Designing a minibinder against a bacterial cyclase

Target, a bacterial cyclase: MPEQVTKSIIVKGKVSDIYDIWADFEKFPNFMEPVKRIEKTGDRTSHWVVEGPFDSVIEWDAETTTLEQNKRIAWNSKNGDIKTSGQVTFTELPQNQTQVNVTLQYLPKGISSVIYDKLFGNLEEQLAENLRKFKAFAEEQA

Starting binder: SSKREELEEAREEFRQMMKAMSMAMMMNAEARAFGGGAGFFFSEETLKEYMDEAKEMKEEIEELERELQ

Predicted structure:
Amino acid sequence: MPEQVTKSIIVKGKVSDIYDIWADFEKFPNFMEPVKRIEKTGDRTSHWVVEGPFDSVIEWDAETTTLEQNKRIAWNSKNGDIKTSGQVTFTELPQNQTQVNVTLQYLPKGISSVIYDKLFGNLEEQLAENLRKFKAFAEEQA
Amino acid sequence: SSKREELEEAREEFRQMMKAMSMAMMMNAEARAFGGGAGFFFSEETLKEYMDEAKEMKEEIEELERELQ
């Protein structure tokens, strides 16, 4: 049974500006040092390689399933039976505001409730905090 | 034996931890590339704690393996 978390924030700025800031990931402090390589494998597909624990390598394939300018980005990823997906939507609001809504889905199959609670128990709070950081960054840029 | 059962349980727990870590690392990496303006879903501190725990599990497995040789 897939797990899902959804969080949203309201950001001051018109939707096109907020979408562009979100899409320009090079300007954000990111946890990218373990990422060894991202290789495009098609128009909307890529192969990812990250450094894992104990000198291991974690590899997976990802696909952008929806790309609607100024409205929505959605994706899914697969590494064997490990499956994740997500989407972000951007909604224009009155008074020069944009709602940014993020949904993440993942399948915790084969992970005990103890391990799941340890790592994923705070995911919703972490997502909310990261969206607050995005809001702060975006409002200083816009 | 009970030691063999203990070893197999430790191995299974480790496999589940590694699967959870892989899923978390996939989600973190993708936050950036798919318009991940939110940064990280799992903080560096959280991932480090998880890495330390996995290391302890691996060491326990190795100790049990030596005891059964």
């Amino acid at each position: 049974m897939p797990e899902q978390v959804t969080k949203s924030i309201i950001v001051k700025g018109k939707v096109s500006d907020i979408y562009d800031i979100w899409a320009d990931f090079e300007k954000f402090p990111n946890f990218m040092e373990p990422v060894k390589r991202i290789e495009k494998t098609g128009d909307r597909t890529s192969h990812w390689v990250v450094e894992g624990p104990f000198d291991s390598v974690i590899e997976w394939d990802a696909e952008t399933t929806t790309l609607e300018q100024n409205k929505r980005i959605a994706w899914n990823s697969k590494n064997g039976d490990i499956k994740t997906s997500g989407q972000v939507t951007f909604t224009e609001l009155p008074q020069n505001q944009t709602q940014v809504n993020v949904t993440l889905q993942y399948l915790p199959k084969g992970i005990s409730s103890v391990i799941y609670d340890k790592l994923f128990g705070n995911l919703e709070e972490q997502l909310a905090e990261n969206l607050r950081k995005f809001k702060a960054f975006a409002e200083e840029q816009a | 034996s009970s030691k063999r059962e203990e070893l197999e349980e430790a191995r299974e727990e480790f496999r589940q931890m590694m699967k959870a870590m892989s899923m978390a690392m996939m989600m973190n990496a993708e936050a950036r590339a798919f318009g991940g303006g939110a940064g990280f879903f799992f903080s560096e501190e959280t991932l480090k704690e998880y890495m330390d725990e996995a290391k302890e599990m691996k060491e326990e497995i190795e100790e049990l393996e030596r005891e059964l040789q």

All structures and outcomes here are computed predictions, and none has been checked at the bench.

What happens when M26R and E30R enter the binder's first helix together? The mutant ranks far worse than the parent sequence, meaning the best design so far, here the starting binder. Met26 lies against the target's Trp60, Ser77, Asn79 and Ile82, while Glu30 hydrogen-bonds to its Trp60, Ser77 and Thr84. With the arginines, the binder cannot be placed reliably. Long, positive side chains probably fit this site poorly, though the blame cannot be divided.

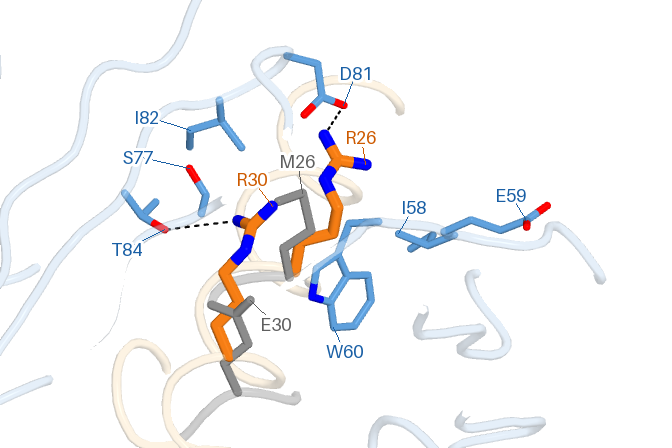
M26R and E30R near the target's Trp60, Ser77, Ile82 and Thr84, with old side chains gray, new ones orange and target residues blue. Here and below, any dashes link polar atoms that lie close in one sampled model; the description keeps to bonds found in a majority of the models.

How about R32L in the first helix, with F41W in the loop that follows? The ranking hardly moves. Binder position 32 trades the target's Met32 for Phe31, and Trp41 meets the same target residues as the phenylalanine, Leu104 and Leu127. The larger ring finds no new partner.

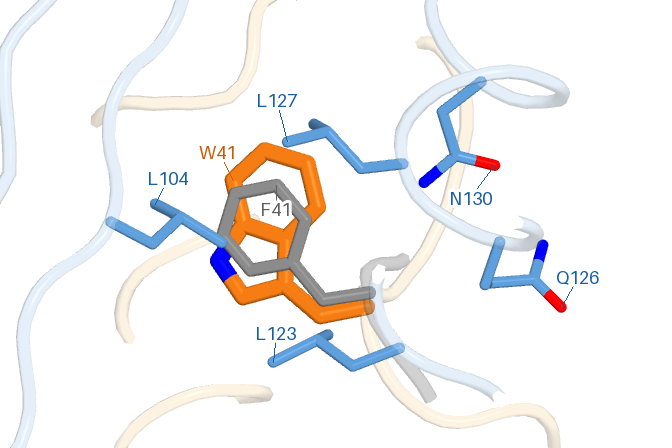
F41W beside the target's Leu104, Leu123 and Leu127.

What do G35M in the loop and E44Y in the second helix do? This mutant performs on a par with the parent sequence. Met35 rests against the target's Trp22, which glycine only grazes, and reaches its Leu127. Binder position 44 has no lasting contact either way. The added hydrophobic contact brings no evident gain.

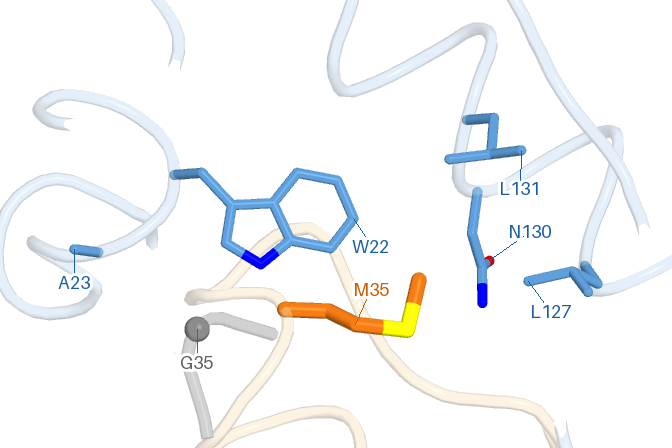
G35M near the target's Trp22 and Leu127.

And the loop mutations A38P and F40L? Predicted binding is essentially unchanged. Ala38 only brushes the target's Asn130 and Phe134, whereas proline settles against its Phe28 and Lys133. At binder position 40, the backbone hydrogen bond to the target's Asn130 disappears. Gain and loss may cancel, or both may matter little.

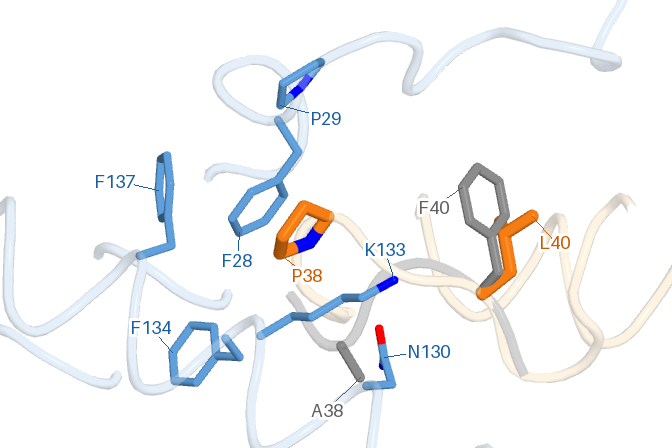
A38P and F40L near the target's Phe28, Asn130 and Lys133, with the old binder superimposed on the new pose.

What comes of L47I and M51I in the second helix? The mutant ranks level with the parent sequence. Neither side chain at binder position 47 holds a steady contact, and Ile51 touches the target's Pro53 as methionine does. These swaps preserve both hydrophobic character and partners.

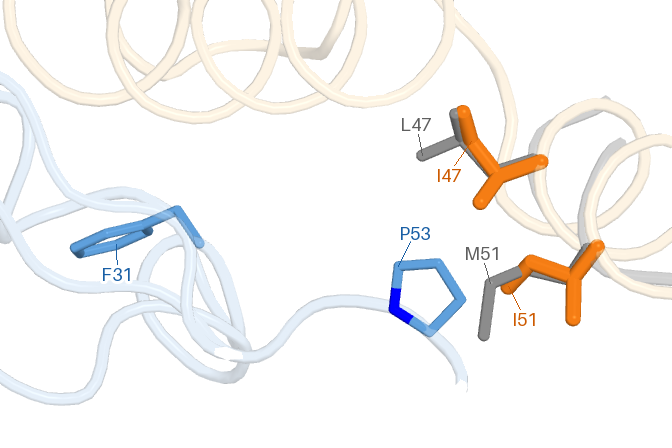
L47I and M51I with the target's Phe31 and Pro53.

Suppose the first helix takes Q16G and M17A? In silico, little changes. Glycine gives up Gln16's hydrogen bonds to the target's Ser112 and its close fit with Gly110 and Ile111. Ala17 still touches the target's Ile115, and both it and the binder's Glu13 hydrogen-bond to the target's Ser113. This target loop seems to offer alternative contacts that compensate.

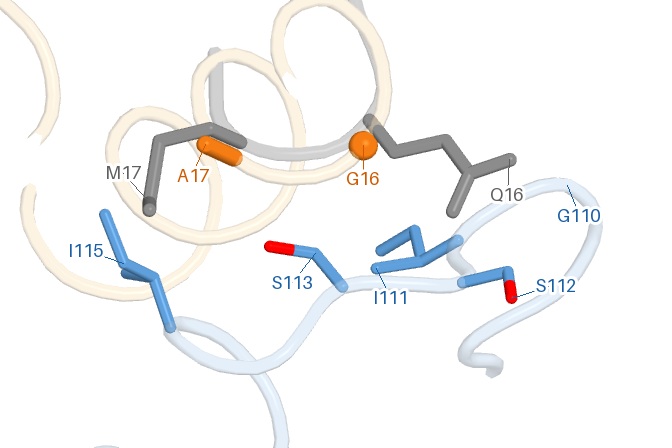
Q16G and M17A along the target's Gly110, Ile111, Ser112, Ser113 and Ile115.

What about A29R in the first helix and F40Y in the loop? Again the ranking holds steady. Arg29 keeps alanine's contacts with the target's Trp48 and Trp60, extends to Met32, Val35 and Val50, and hydrogen-bonds to the backbone of Glu33. Tyr40 retains the backbone bond to the target's Asn130, adds a bond to Lys133 and touches Phe31. The contacts do not explain why this yields nothing.

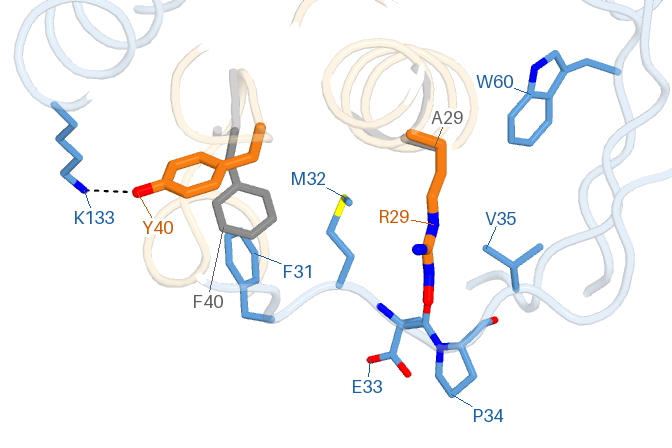
A29R and F40Y among the target's Phe31, Met32, Glu33, Val35, Trp60 and Lys133.

How does the binder fare with N28I in the first helix and G37F in the loop? It underperforms in silico. Ile28 reaches the target's Phe31, where asparagine has no steady partner. Phe37 lies against the target's Trp22, Asn130 and Phe134, where glycine merely skims Phe28. These gains leave the decline unexplained, although the loop may need glycine's backbone freedom at this position.

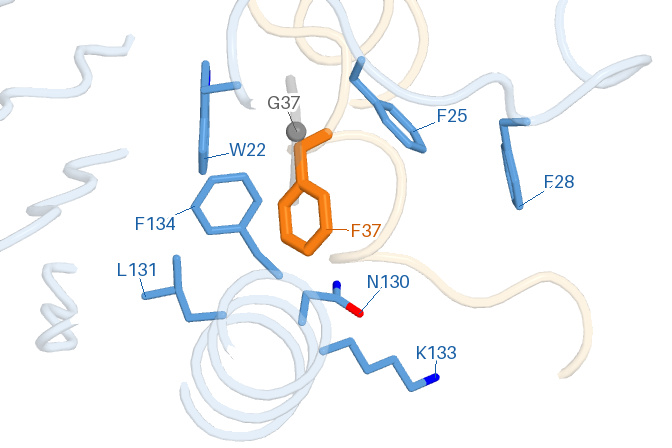
G37F near the target's Trp22, Asn130 and Phe134.

What if E30R is paired with A54V in the second helix? The pair is predicted to diminish binding. Arg30 touches the target's Trp75 but loses glutamate's hydrogen bonds to Trp60, Ser77 and Thr84. Val54 keeps the target's Phe54 and adds Pro53, while the binder's Met18 and Met21 lose contacts on that patch. The broken hydrogen bonds are the likelier cause, as both arginine mutants at position 30 fall behind, but valine may contribute.

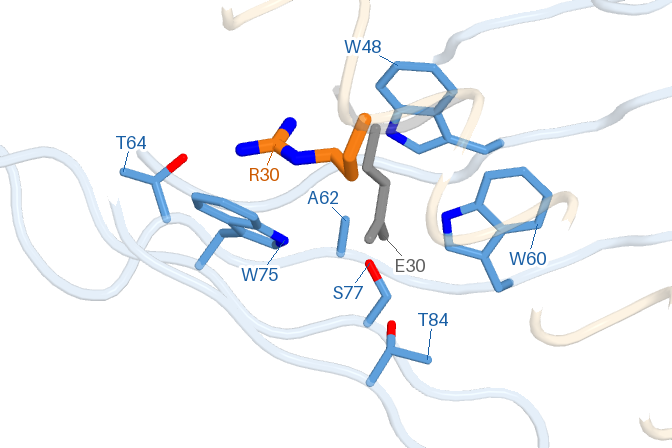
E30R facing the target's Trp60, Trp75, Ser77 and Thr84.

Where do K19P in the first helix and F40N in the loop leave us? About where the parent sequence stands. Proline forfeits Lys19's salt bridge to the target's Asp81, its hydrogen bond to the Lys109 backbone and its contact with Ile111. Asn40 loses the backbone bond to the target's Asn130. These links appear dispensable, though it is surprising that a proline within a helix costs so little.

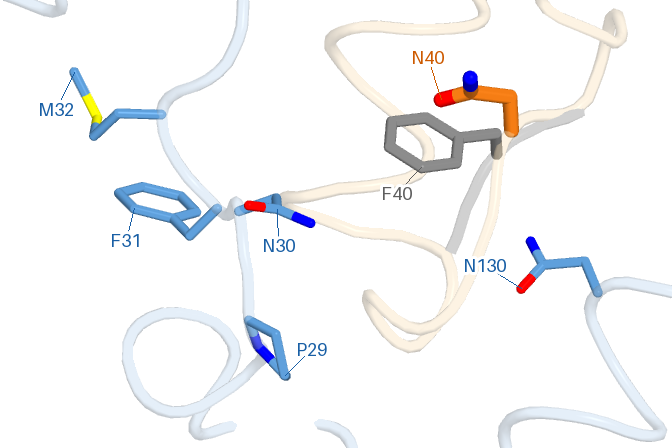
F40N near the target's Phe31, Met32 and Asn130.

What follows from M26Q in the first helix and F41L in the loop? This mutant ranks better and becomes the parent sequence. Gln26 stays against the target's Trp60 and Ile82, like methionine, but also hydrogen-bonds to Thr84 and the Ile82 backbone. Its neutral amide plausibly suits a site that mixes greasy and polar groups. Leu41 keeps the target's Leu104 and Leu127 and adds Leu123, perhaps fitting among these leucines better than a flat ring. Either mutation could be responsible.

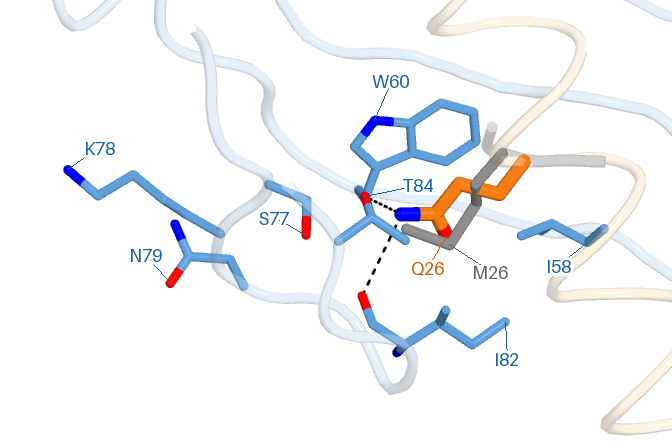
M26Q among the target's Trp60, Ile82 and Thr84.

On this background, what do S22G and E30V in the first helix do? They rank worse. Gly22 largely loses serine's contact with the target's Ile58, and glycine tends to loosen helices. Val30 touches the target's Trp60 and Trp75 but cannot replace glutamate's hydrogen bonds to Trp60 and Thr84. Both could hurt, and the result fits a preference for a hydrogen-bond acceptor at binder position 30.

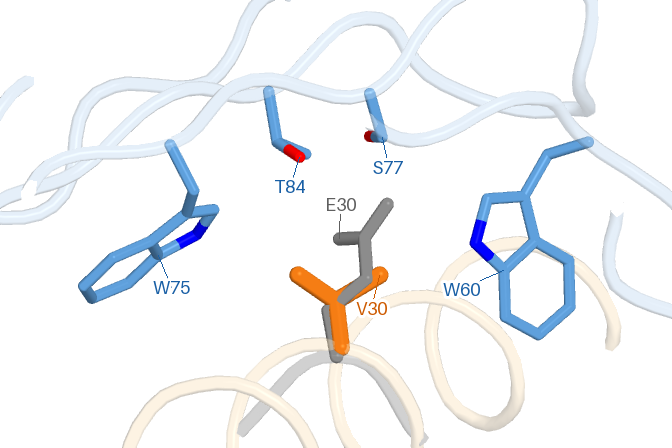
E30V near the target's Trp60, Trp75 and Thr84.

How about Q26E, with E53G in the second helix? The mutant underperforms the parent sequence in silico. Glu26 still touches the target's Trp60 and Ile82, but exchanges the hydrogen bonds to Ile82 and Thr84 for one to the Asp81 backbone. It lacks glutamine's donor group and brings negative charge near the binder's Glu30. Gly53 loses the salt bridge to the target's Lys118 and may weaken its helix, so either mutation could be costly.

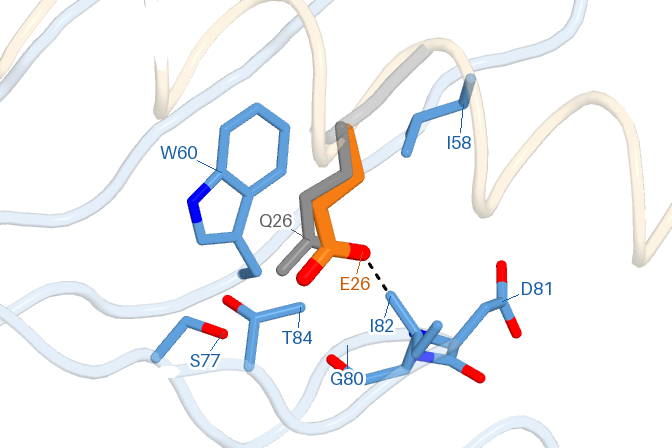
Q26E beside the target's Trp60, Asp81, Ile82 and Thr84.

What happens with R32M in the first helix and G35Y in the loop? Predicted binding stays much the same. Binder position 32 keeps its contact with the target's Met32 and adds Phe31. Tyr35 reaches the target's Trp75 and Val102, where glycine only grazes Trp22. Several contacts elsewhere are exchanged, and once more extra bulk at binder position 35 comes without benefit.

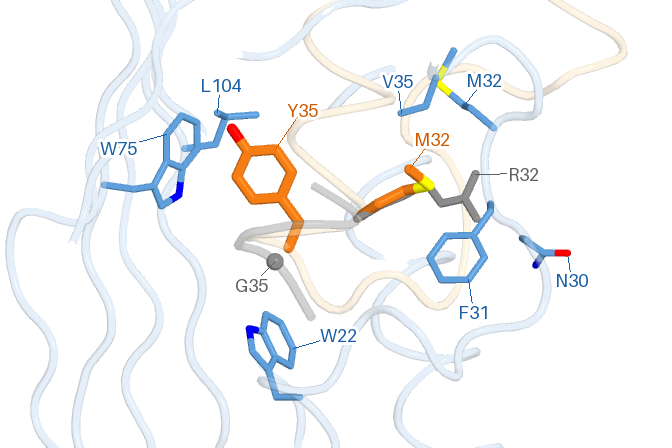
R32M and G35Y near the target's Trp22, Phe31, Met32 and Trp75.

And if the second helix's charges are swapped with E53K and K58E? The ranking is practically unmoved. Lys53 replaces the salt bridge to the target's Lys118 with a nearby like charge, and Glu58 loses lysine's faint contact with the target's Phe54. The bridge therefore seems to matter little, which suggests that the previous decline comes from Glu26 or from glycine's effect on the helix.

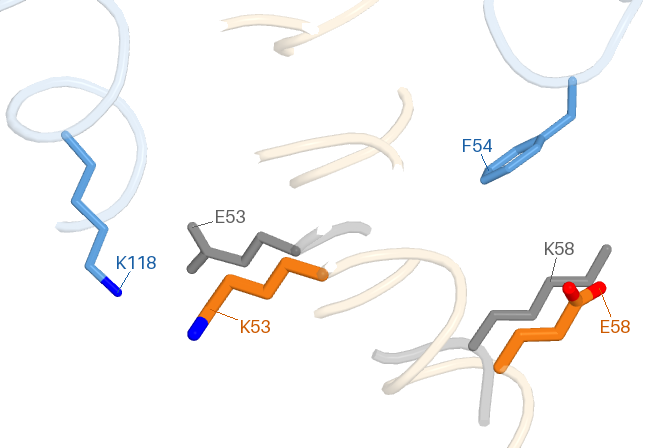
E53K and K58E with the target's Phe54 and Lys118.

What does M21L do alone, in the first helix? It is predicted to boost binding, and it joins the parent sequence. Met21 touches the target's Pro53 and Leu119. Leucine keeps only Pro53, while the binder's Phe42 picks up Leu119. The credit belongs to this mutation, though the contacts hardly explain it. A less flexible hydrophobic side chain may simply fit more snugly.

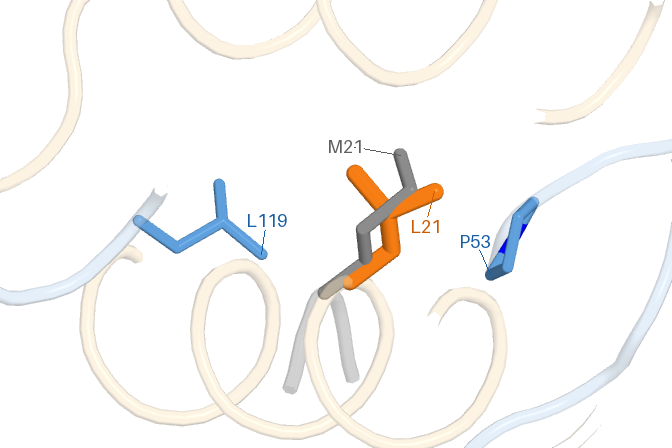
M21L with the target's Pro53 and Leu119.

What about F34Q, at the end of the first helix? It ranks alongside the parent sequence. Phe34 contacts the target's Ala62 and Trp75. Glutamine keeps Trp75, and the binder backbone at positions 34 and 36 now hydrogen-bonds to the target's Trp22. These polar links may offset the lost ring.

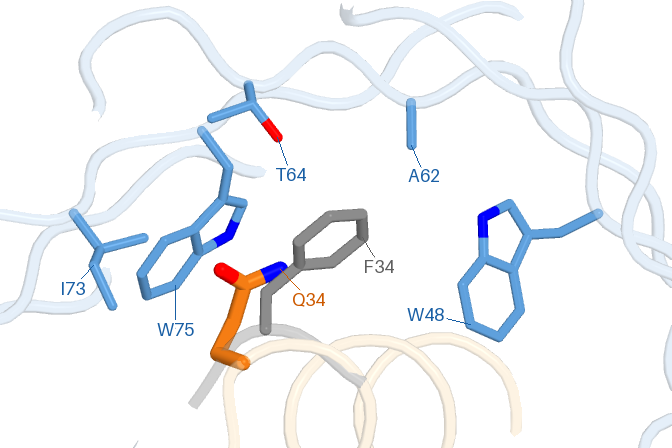
F34Q near the target's Trp48, Ala62 and Trp75.

How do M17F and A33Y, both in the first helix, compare? They outperform the parent sequence in silico and are kept. Phe17 retains methionine's contact with the target's Ile115 and adds Leu119. Tyr33 keeps alanine's contact with the target's Trp48 and extends to Ile38. Both rings plausibly cover hydrophobic surface that was underused, but their separate effects are unknown.

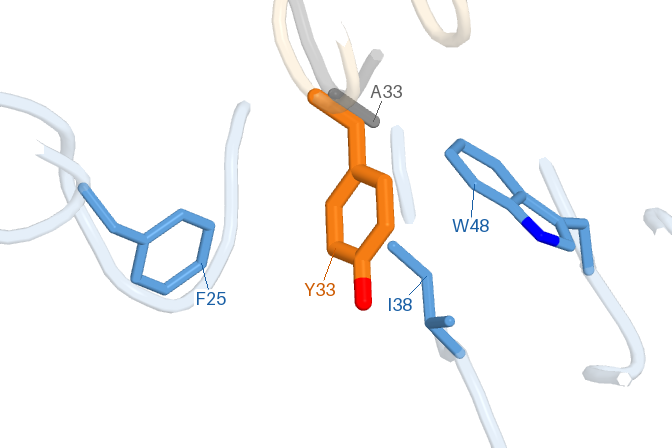
A33Y beside the target's Phe25, Ile38 and Trp48.

The best design overall carries M17F, M21L, M26Q, A33Y and F41L. It ranks far better than the starting binder, with a confidently predicted interface.

Its sequence is: SSKREELEEAREEFRQFMKALSMAMQMNAEARYFGGGAGFLFSEETLKEYMDEAKEMKEEIEELERELQ

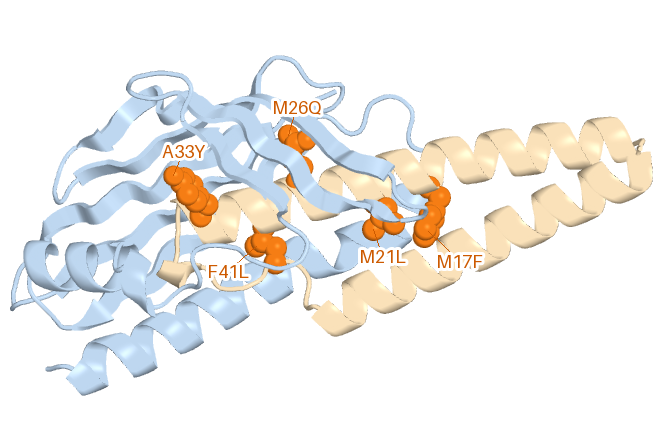
The final complex, with the target pale blue, the binder pale orange and side chains that differ from the start shown as orange spheres.

So what does this target want? The predictions favor a largely hydrophobic first helix with a polar center. That center is a neutral amide at binder position 26 and glutamate at 30, which between them hydrogen-bond to the target's Trp60, Ile82 backbone and Thr84. Around it, they favor leucine at binder position 21 against the target's Pro53 and, with credit shared between paired mutations, rings at 17 and 33 against its Ile115 and Trp48, and leucine at 41 among its Leu104, Leu123 and Leu127. The binder's Met18, Met23, Met25, Met27 and Phe42 also make hydrophobic contacts, though they were never varied.

The predictions argue against charge at binder position 26, arginine or valine at 30, and possibly glycine at 22 or 53, isoleucine at 28, phenylalanine at 37 or valine at 54, all seen only in pairs. Added bulk at 32, 35 or 40 and the salt bridges from 19 and 53 appear to count for little.